A nanobody against an AsnC/Lrp ligand binding domain

A lone phenylalanine, just past an alanine-rich helix, is the only aromatic residue in this site on an AsnC/Lrp transcription regulator domain from Actinomycetes. Acidic residues lie toward the helix's other end, and a second stretch of chain adds an arginine, a glutamine and a short hydrophobic loop. The structures here were computed, and every effect on binding reflects how a prediction rated the interface, with nothing measured.

Target sequence: MILGYHARIDPSMIGRAFEVHVEFELADQGKDTVEAFEAALVAFEQVVEARRMFGRPDYLALVAVADLPTYEQFMTRQLMALPGLGRLQSRFAMKTIKSEILST

Starting nanobody: QVKLEESGGGLVQAGRSLRLSCAASEHTDSIKVMGWFRQAPGKERESVAVILWDSGRASYADSVKGRFTISRDNAKKTLYLQMNSLKPEDTAVYYCAAVRGRRGYGWSWGQGTQVTVSS

The two are predicted to dock like this:
């Protein structure tokens, strides 16, 4: 089903043209920690997708911000403080060959 | 939204201590995480300490470890930050923040309280 079709906005129009895939691994996977990590992660506006993965990494998120310096500030000042975080790795796209389904 | 009100900020000399409080109201039974963030002039907001509400387990930024202690009073729905051995670098507006377990609510923020550490 189409969700958010009429509400979609070009990310560059709101200063979110820079996208980073972020991998997270938790140091502690107790139930309380998992729930707190997930709640805190998805509460950030900059996090536009987040998925719990089978295997590694534990989580894969898509972060959208204005530019690389803005991402660096968000990552170091906010993402790295997420509860239970063991490892964070940023992945930057070299080139987008095909995008997921998006409405214009 | 969770309503958050900070108190306890002020002017203090380096080496001294200060205790911040944050009273939470509305929707407090759904809180999963609370924390303190700070923003110095000309810099982005940064995490200082966070606490898992149910267990009380805390984590800290490296810059404050051993000097600051986050705690909560579950009955009063109040968050605290004990700030010892304050340095001029700790000067900032300190914000209380909370996250609920329900999807779509985001971080709730207080209005902030100024802490100024003079040398």
């Amino acid at each position: 089903m189409i969700l958010g079709y009429h509400a979609r906005i070009d990310p560059s129009m709101i200063g979110r043209a820079f996208e980073v895939h972020v991998e997270f691994e938790l140091a502690d996977q107790g139930k309380d920690t998992v729930e707190a990590f997930e709640a805190a992660l998805v509460a950030f506006e900059q996090v536009v997708e987040a998925r719990r993965m089978f295997g590694r990494p534990d989580y894969l998120a898509l972060v959208a911000v204005a530019d690389l310096p803005t991402y660096e500030q968000f990552m170091t000042r906010q993402l790295m403080a997420l509860p239970g975080l063991g490892r964070l790795q940023s992945r930057f796209a070299m080139k987008t060959i095909k995008s997921e389904i998006l409405s214009t | 939204q969770v309503k958050l009100e900070e108190s306890g900020g002020g002017l203090v000399q380096a080496g001294r201590s200060l205790r911040l409080s944050c009273a939470a109201s509305e929707h407090t039974d759904s809180i999963k995480v609370m924390g303190w963030f700070r923003q110095a002039p000309g810099k982005e907001r940064e995490s200082v300490a966070v606490i898992l509400w149910d267990s009380g387990r805390a984590s800290y930024a490296d810059s404050v470890k051993g000097r600051f202690t986050i705690s909560r009073d579950n009955a009063k729905k109040t968050l605290y930050l004990q700030m010892n051995s304050l340095k001029p670098e700790d000067t900032a507006v300190y914000y209380c923040a909370a996250v609920r377990g329900r999807r779509g609510y985001g971080w709730s923020w207080g209005q902030g309280t100024q802490v100024t550490v003079s040398s």

Numbering runs sequentially along each chain, without an antibody scheme. In the starting model, nanobody V33, L52, V99 and W107 covered the target helix, with W107 reaching the phenylalanine, F44. Nanobody K32 and R57 formed salt bridges with target E35 and D28, and framework residues held target R77. All substitutions were in the nanobody, and each round was compared with the parent sequence, meaning the best design up to then.

Round 1 tried L52->V in CDR2, where leucine lay against target A36 and P83. Predicted binding was unchanged. Valine kept A36 and exchanged P83 for target D32, apparently an even trade, and leucine stayed.

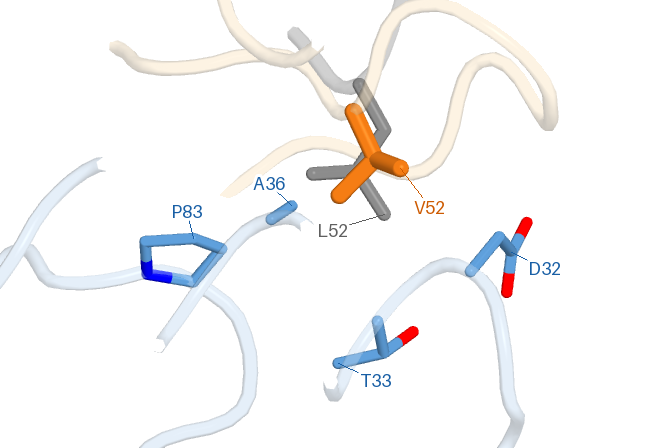
L52->V beside target D32, T33, A36 and P83, with the old side chain gray, the new one orange and target residues blue. The close-ups each come from a single predicted structure, whose polar contacts are dashed; the text counts only contacts that most of the models share.

Round 2 made G106->D in CDR3, at a glycine that only grazed target A43. The calculation strongly disfavored it. The variant could not be placed with confidence, so any reason is a guess, though a carboxylate would gain little beside an alanine methyl group.

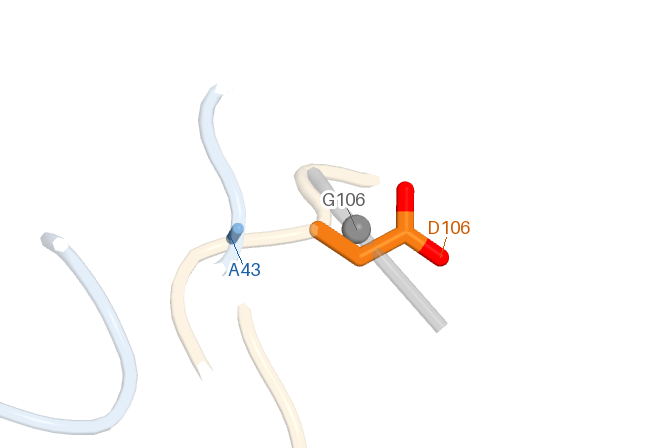
G106->D near target A43, overlaid on the earlier pose.

In round 3, K32->R replaced the CDR1 lysine paired with target E35. Predicted affinity was lower, and no reliable binding mode emerged. Arginine keeps the charge, so its longer reach and broad, flat end may have suited this spot less well.

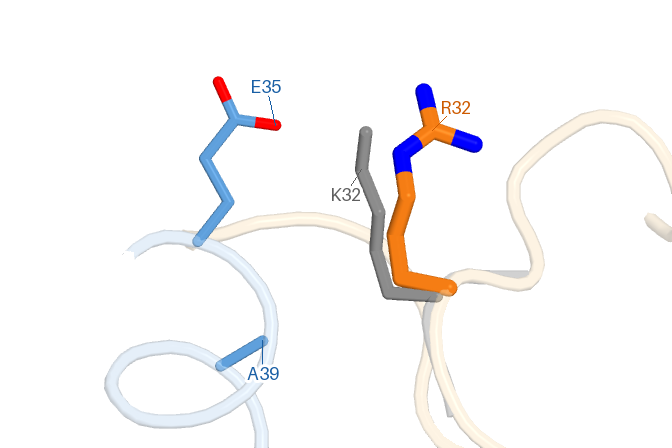
K32->R near target E35 and A39, overlaid on the earlier pose.

Round 4 tested G106->F, again at the glycine skimming target A43. It came out far behind in the prediction. The placement was too uncertain to show what the ring did.

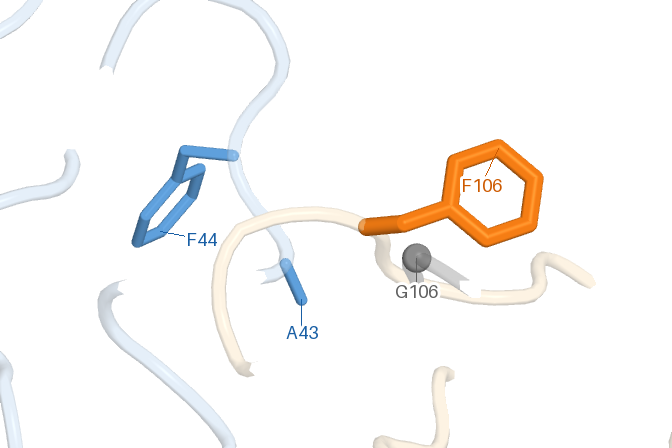
G106->F near target A43 and F44, overlaid on the earlier pose.

Round 5 put an aliphatic side chain at the same light contact with G106->L. This was predicted to be strongly deleterious. Again there was no trustworthy complex from which to read a cause.

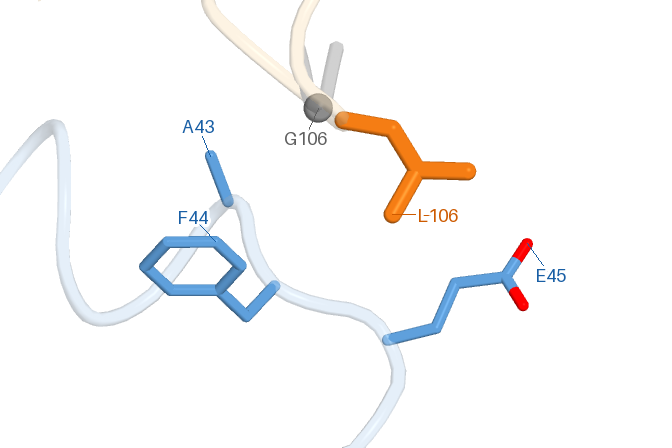
G106->L near target A43, F44 and E45, overlaid on the earlier pose.

Round 6 tried G106->H beside target A43. The substitution was predicted to be neutral. Histidine brushed A43 as glycine had, while nanobody Y105 gained contact with target V42. Since a ring was tolerated, bulk alone seems not to explain the earlier results here. The starting design remained the parent sequence.

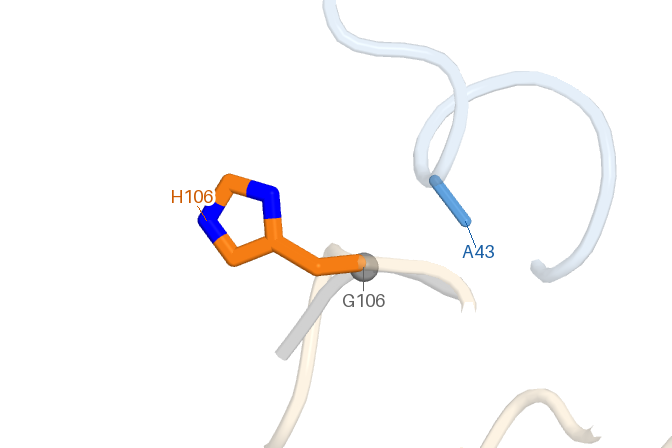
G106->H beside target A43.

Round 7 combined L52->V + D54->A in CDR2. The leucine had touched target A36 and P83, while the aspartate had no consistent partner. Predicted binding was greatly improved. V52 now met target D32, A36 and P83, A54 settled against D32, and nanobody K32 gained contact with target A39.

Because L52->V alone had been neutral, the gain points to D54->A, either by itself or together with the valine. Removing a negative charge probably let the loop approach the acidic end of the helix. Both substitutions entered the parent sequence.

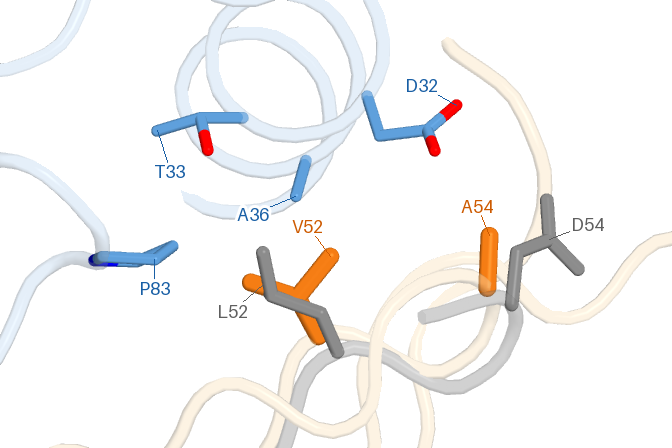
L52->V + D54->A with target D32, T33, A36 and P83.

Round 8 made G106->A, adding just a methyl group to the glycine at the edge of target A43. It came out level in the prediction. The contact stayed marginal, so the methyl seemingly added nothing, and glycine was retained.

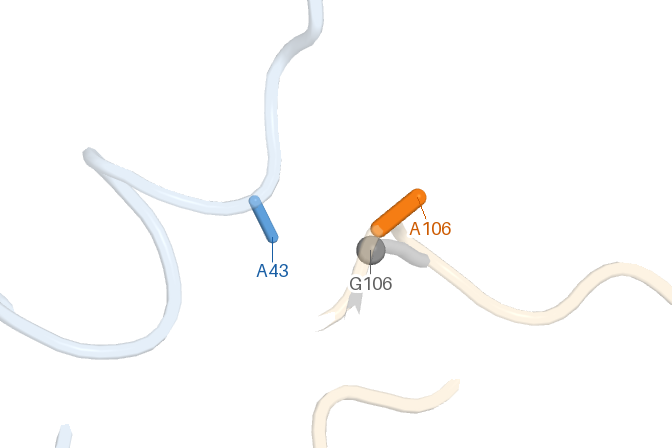
G106->A beside target A43.

In round 9, R103->K changed a CDR3 arginine with no lasting target contact. The calculation showed no preference. Lysine found no partner either, as might be expected for an exposed position, although the backbone hydrogen bond from nanobody R45 to target Q78 disappeared. The substitution was not kept.

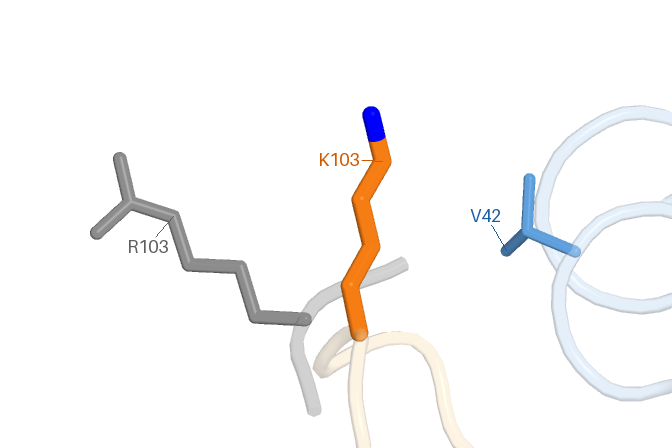
R103->K with target V42.

Round 10 introduced V50->F in CDR2, where valine only just reached target A81. Predicted affinity was higher. The ring spread across target A81, L82 and P83, probably covering a nonpolar surface that valine was too short to use.

Elsewhere, nanobody V33 gained target A40, nanobody F37 met target F44, and nanobody S47 hydrogen bonded to the target Q78 backbone. Nanobody E44 lost its backbone hydrogen bond to target R77, and V99 lost touch with target A40. F50 joined the parent sequence.

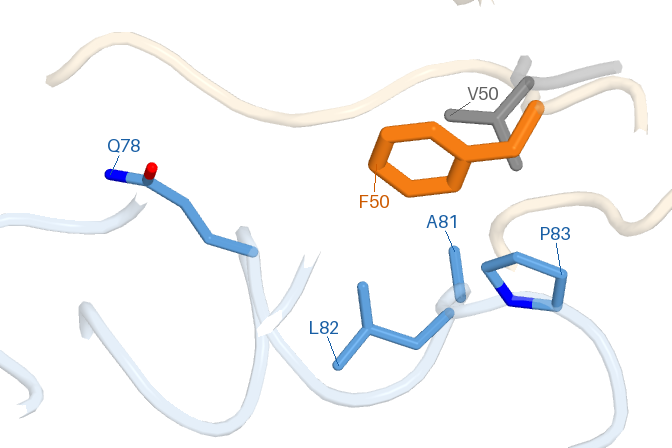
V50->F with target Q78, A81, L82 and P83.

Round 11 paired R57->K + V99->A. The CDR2 arginine had formed a salt bridge with target D28, and the CDR3 valine had rested on target A39 and A43. The pair was favored by the calculation. Lysine preserved the salt bridge, alanine kept only A39, and nanobody V33 also reached A39. A smaller residue at 99 may have let the helix sit closer, but neither substitution was tested alone. Both were carried forward.

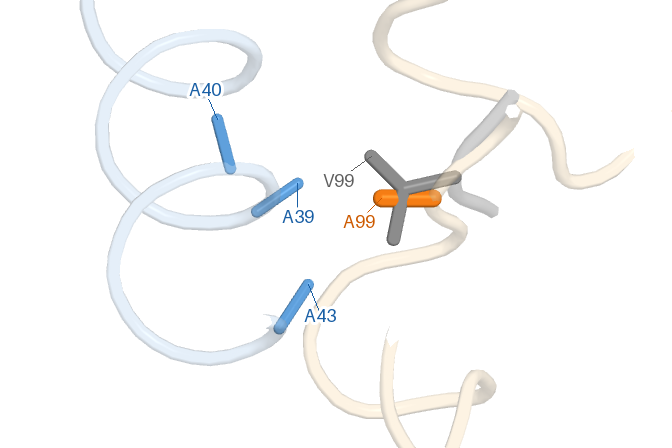
V99->A with target A39, A40 and A43.

Round 12 tried V52->I + S59->N in CDR2. The valine touched target D32, T33 and A36, and the serine hydrogen bonded to the target A81 backbone. Predicted binding was reduced. Isoleucine added target P83, while asparagine bonded to the backbone of L82 instead of A81. The longer side chains may have fitted less comfortably despite the added contact, though either could have been responsible. The parent sequence stood.

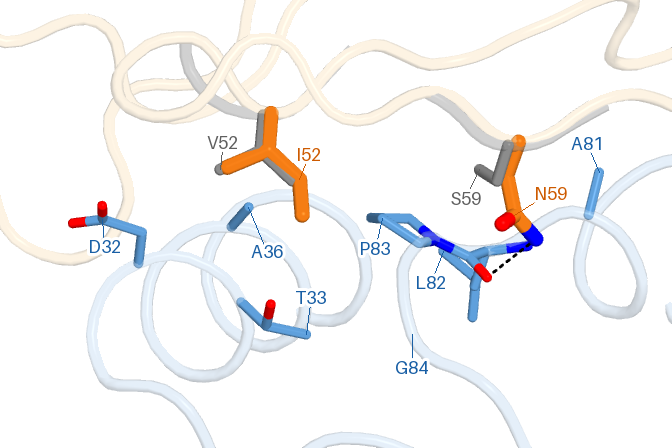
V52->I + S59->N with target D32, T33, A36 and the A81 to G84 loop.

Round 13 made R100->E + G101->K in CDR3. Both original residues grazed target A39, and the glycine also brushed V42. Predicted affinity was about the same. Glutamate stayed peripheral, lysine had no stable partner, and nanobody W107 gained a backbone-to-backbone hydrogen bond with target A43. These positions probably lay too far out for their charges to matter much, and the pair was set aside.

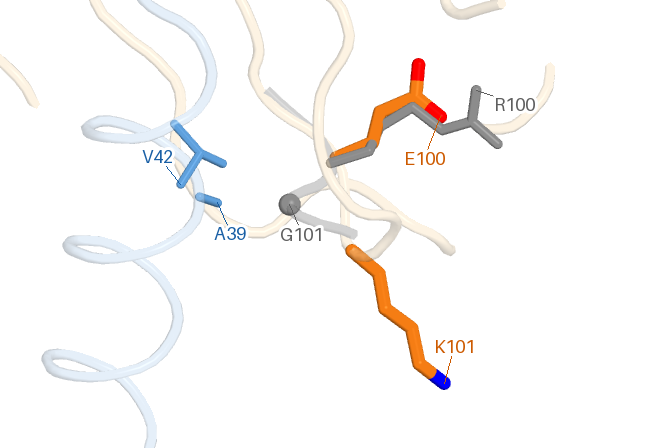
R100->E + G101->K with target A39 and V42.

Round 14 combined S55->D + S59->L in CDR2, replacing one serine lightly touching target D32 and another bonded to the target A81 backbone. The variant came out behind in the prediction. D55 put a negative charge close to D32, and L59 lay against target P83 without the hydrogen bond. Nanobody S47 also lost its packing with target Q78.

A salt bridge from nanobody E46 to target R77 and the W107 backbone bond to target A43 appeared, but evidently did not compensate. Charge repulsion and the missing serine bond were both plausible causes, and both serines stayed.

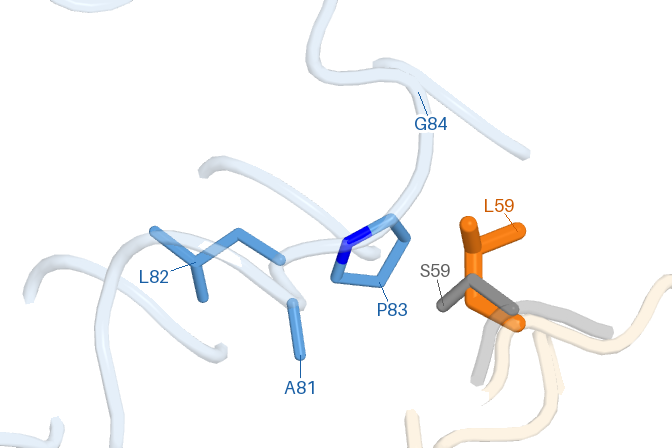
S59->L with target A81, L82, P83 and G84.

In round 15, K32->S + F50->I changed the lysine that bridged to target E35 and lay along A39, plus the ring covering target A81, L82 and P83. The combination was predicted to be deleterious. Serine made only faint contacts with the helix and no salt bridge, while isoleucine no longer reached L82. Nanobody S47 lost its hold on target Q78, although W107 again bonded to the target A43 backbone. Both shorter side chains gave something up, so the cost could not be assigned to one, and neither was kept.

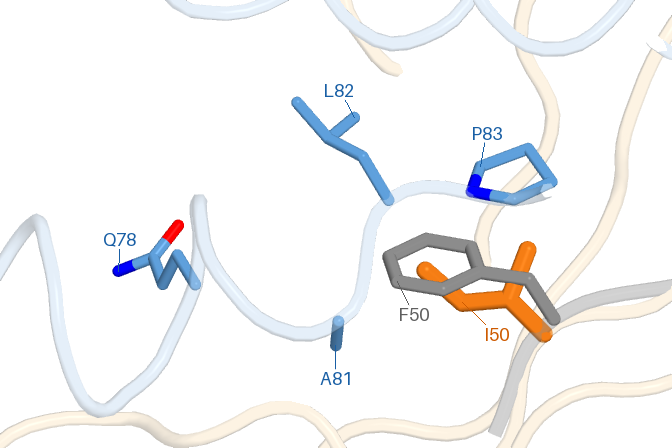
F50->I with target Q78, A81, L82 and P83.

Round 16 applied G106->F to the current parent sequence, where the glycine still skimmed target A43. Predicted binding was unchanged. The ring brushed target V42 and A43, and the W107 backbone bond to A43 appeared. The contacts do not explain the contrast with round 4, though an interface better anchored elsewhere may have been more tolerant. Glycine stayed.

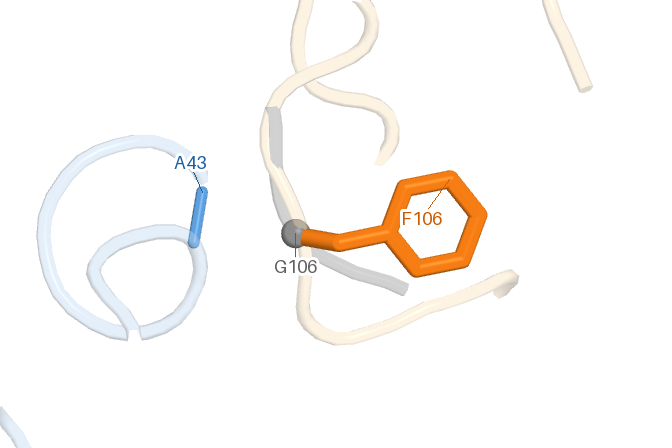
G106->F beside target A43.

Round 17 tried S59->W + A99->Y, replacing the serine bonded to the target A81 backbone and the alanine against target A39. Predicted affinity was much lower, and the nanobody shifted on the target. Tryptophan met target P83, and tyrosine met A39 and V42. Nanobody K32 lost both its E35 salt bridge and its A39 contact, while nanobody V33 slid from target A36 to E35. Framework residues found new contacts with target A43 and Q46. Most likely one or both large rings could not fit the original arrangement.

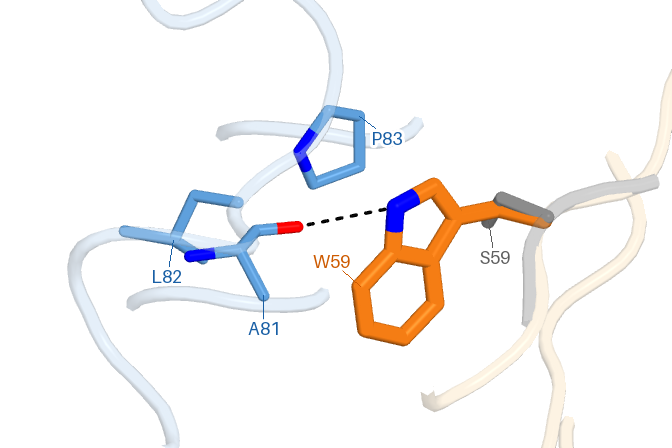
S59->W with target A81, L82 and P83, with the earlier nanobody overlaid on the new pose.

The best design overall was the one from round 11, carrying V50->F + L52->V + D54->A + R57->K + V99->A. Its interface was modelled with confidence, and it came out far ahead of the start in the prediction.

Final nanobody: QVKLEESGGGLVQAGRSLRLSCAASEHTDSIKVMGWFRQAPGKERESVAFIVWASGKASYADSVKGRFTISRDNAKKTLYLQMNSLKPEDTAVYYCAAARGRRGYGWSWGQGTQVTVSS

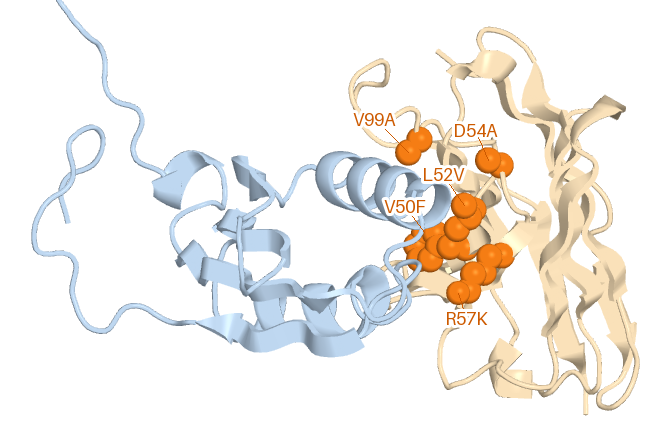
The final complex, with the target pale blue, the nanobody pale orange and side chains that differ from the start as orange spheres.

For this target, the predictions favor compact nonpolar side chains along the helix, with aromatic rings at its flanks. Nanobody V33, V52, A54 and A99 covered the helix from target D32 to A40. Nanobody W107 and F37 met target F44, and F50 covered the A81 to P83 loop. Around that core, the preferred design had lysines at 32 and 57 for target E35 and D28, a small hydrogen-bonding serine at 59 for the A81 backbone, and framework residues 45 to 47 against target R77 and Q78. The roles of V33, F37, W107 and that framework stretch rest on modelled contacts alone, since they were never substituted.

The calculations argue against acidic residues at nanobody 54 or 55 near target D32, replacing K32, shrinking F50, and larger side chains at 59 or 99, though most of that evidence came from paired substitutions. The changes at 100, 101 and 103 offered no predicted gain, and nothing tried at 106 was favored over glycine.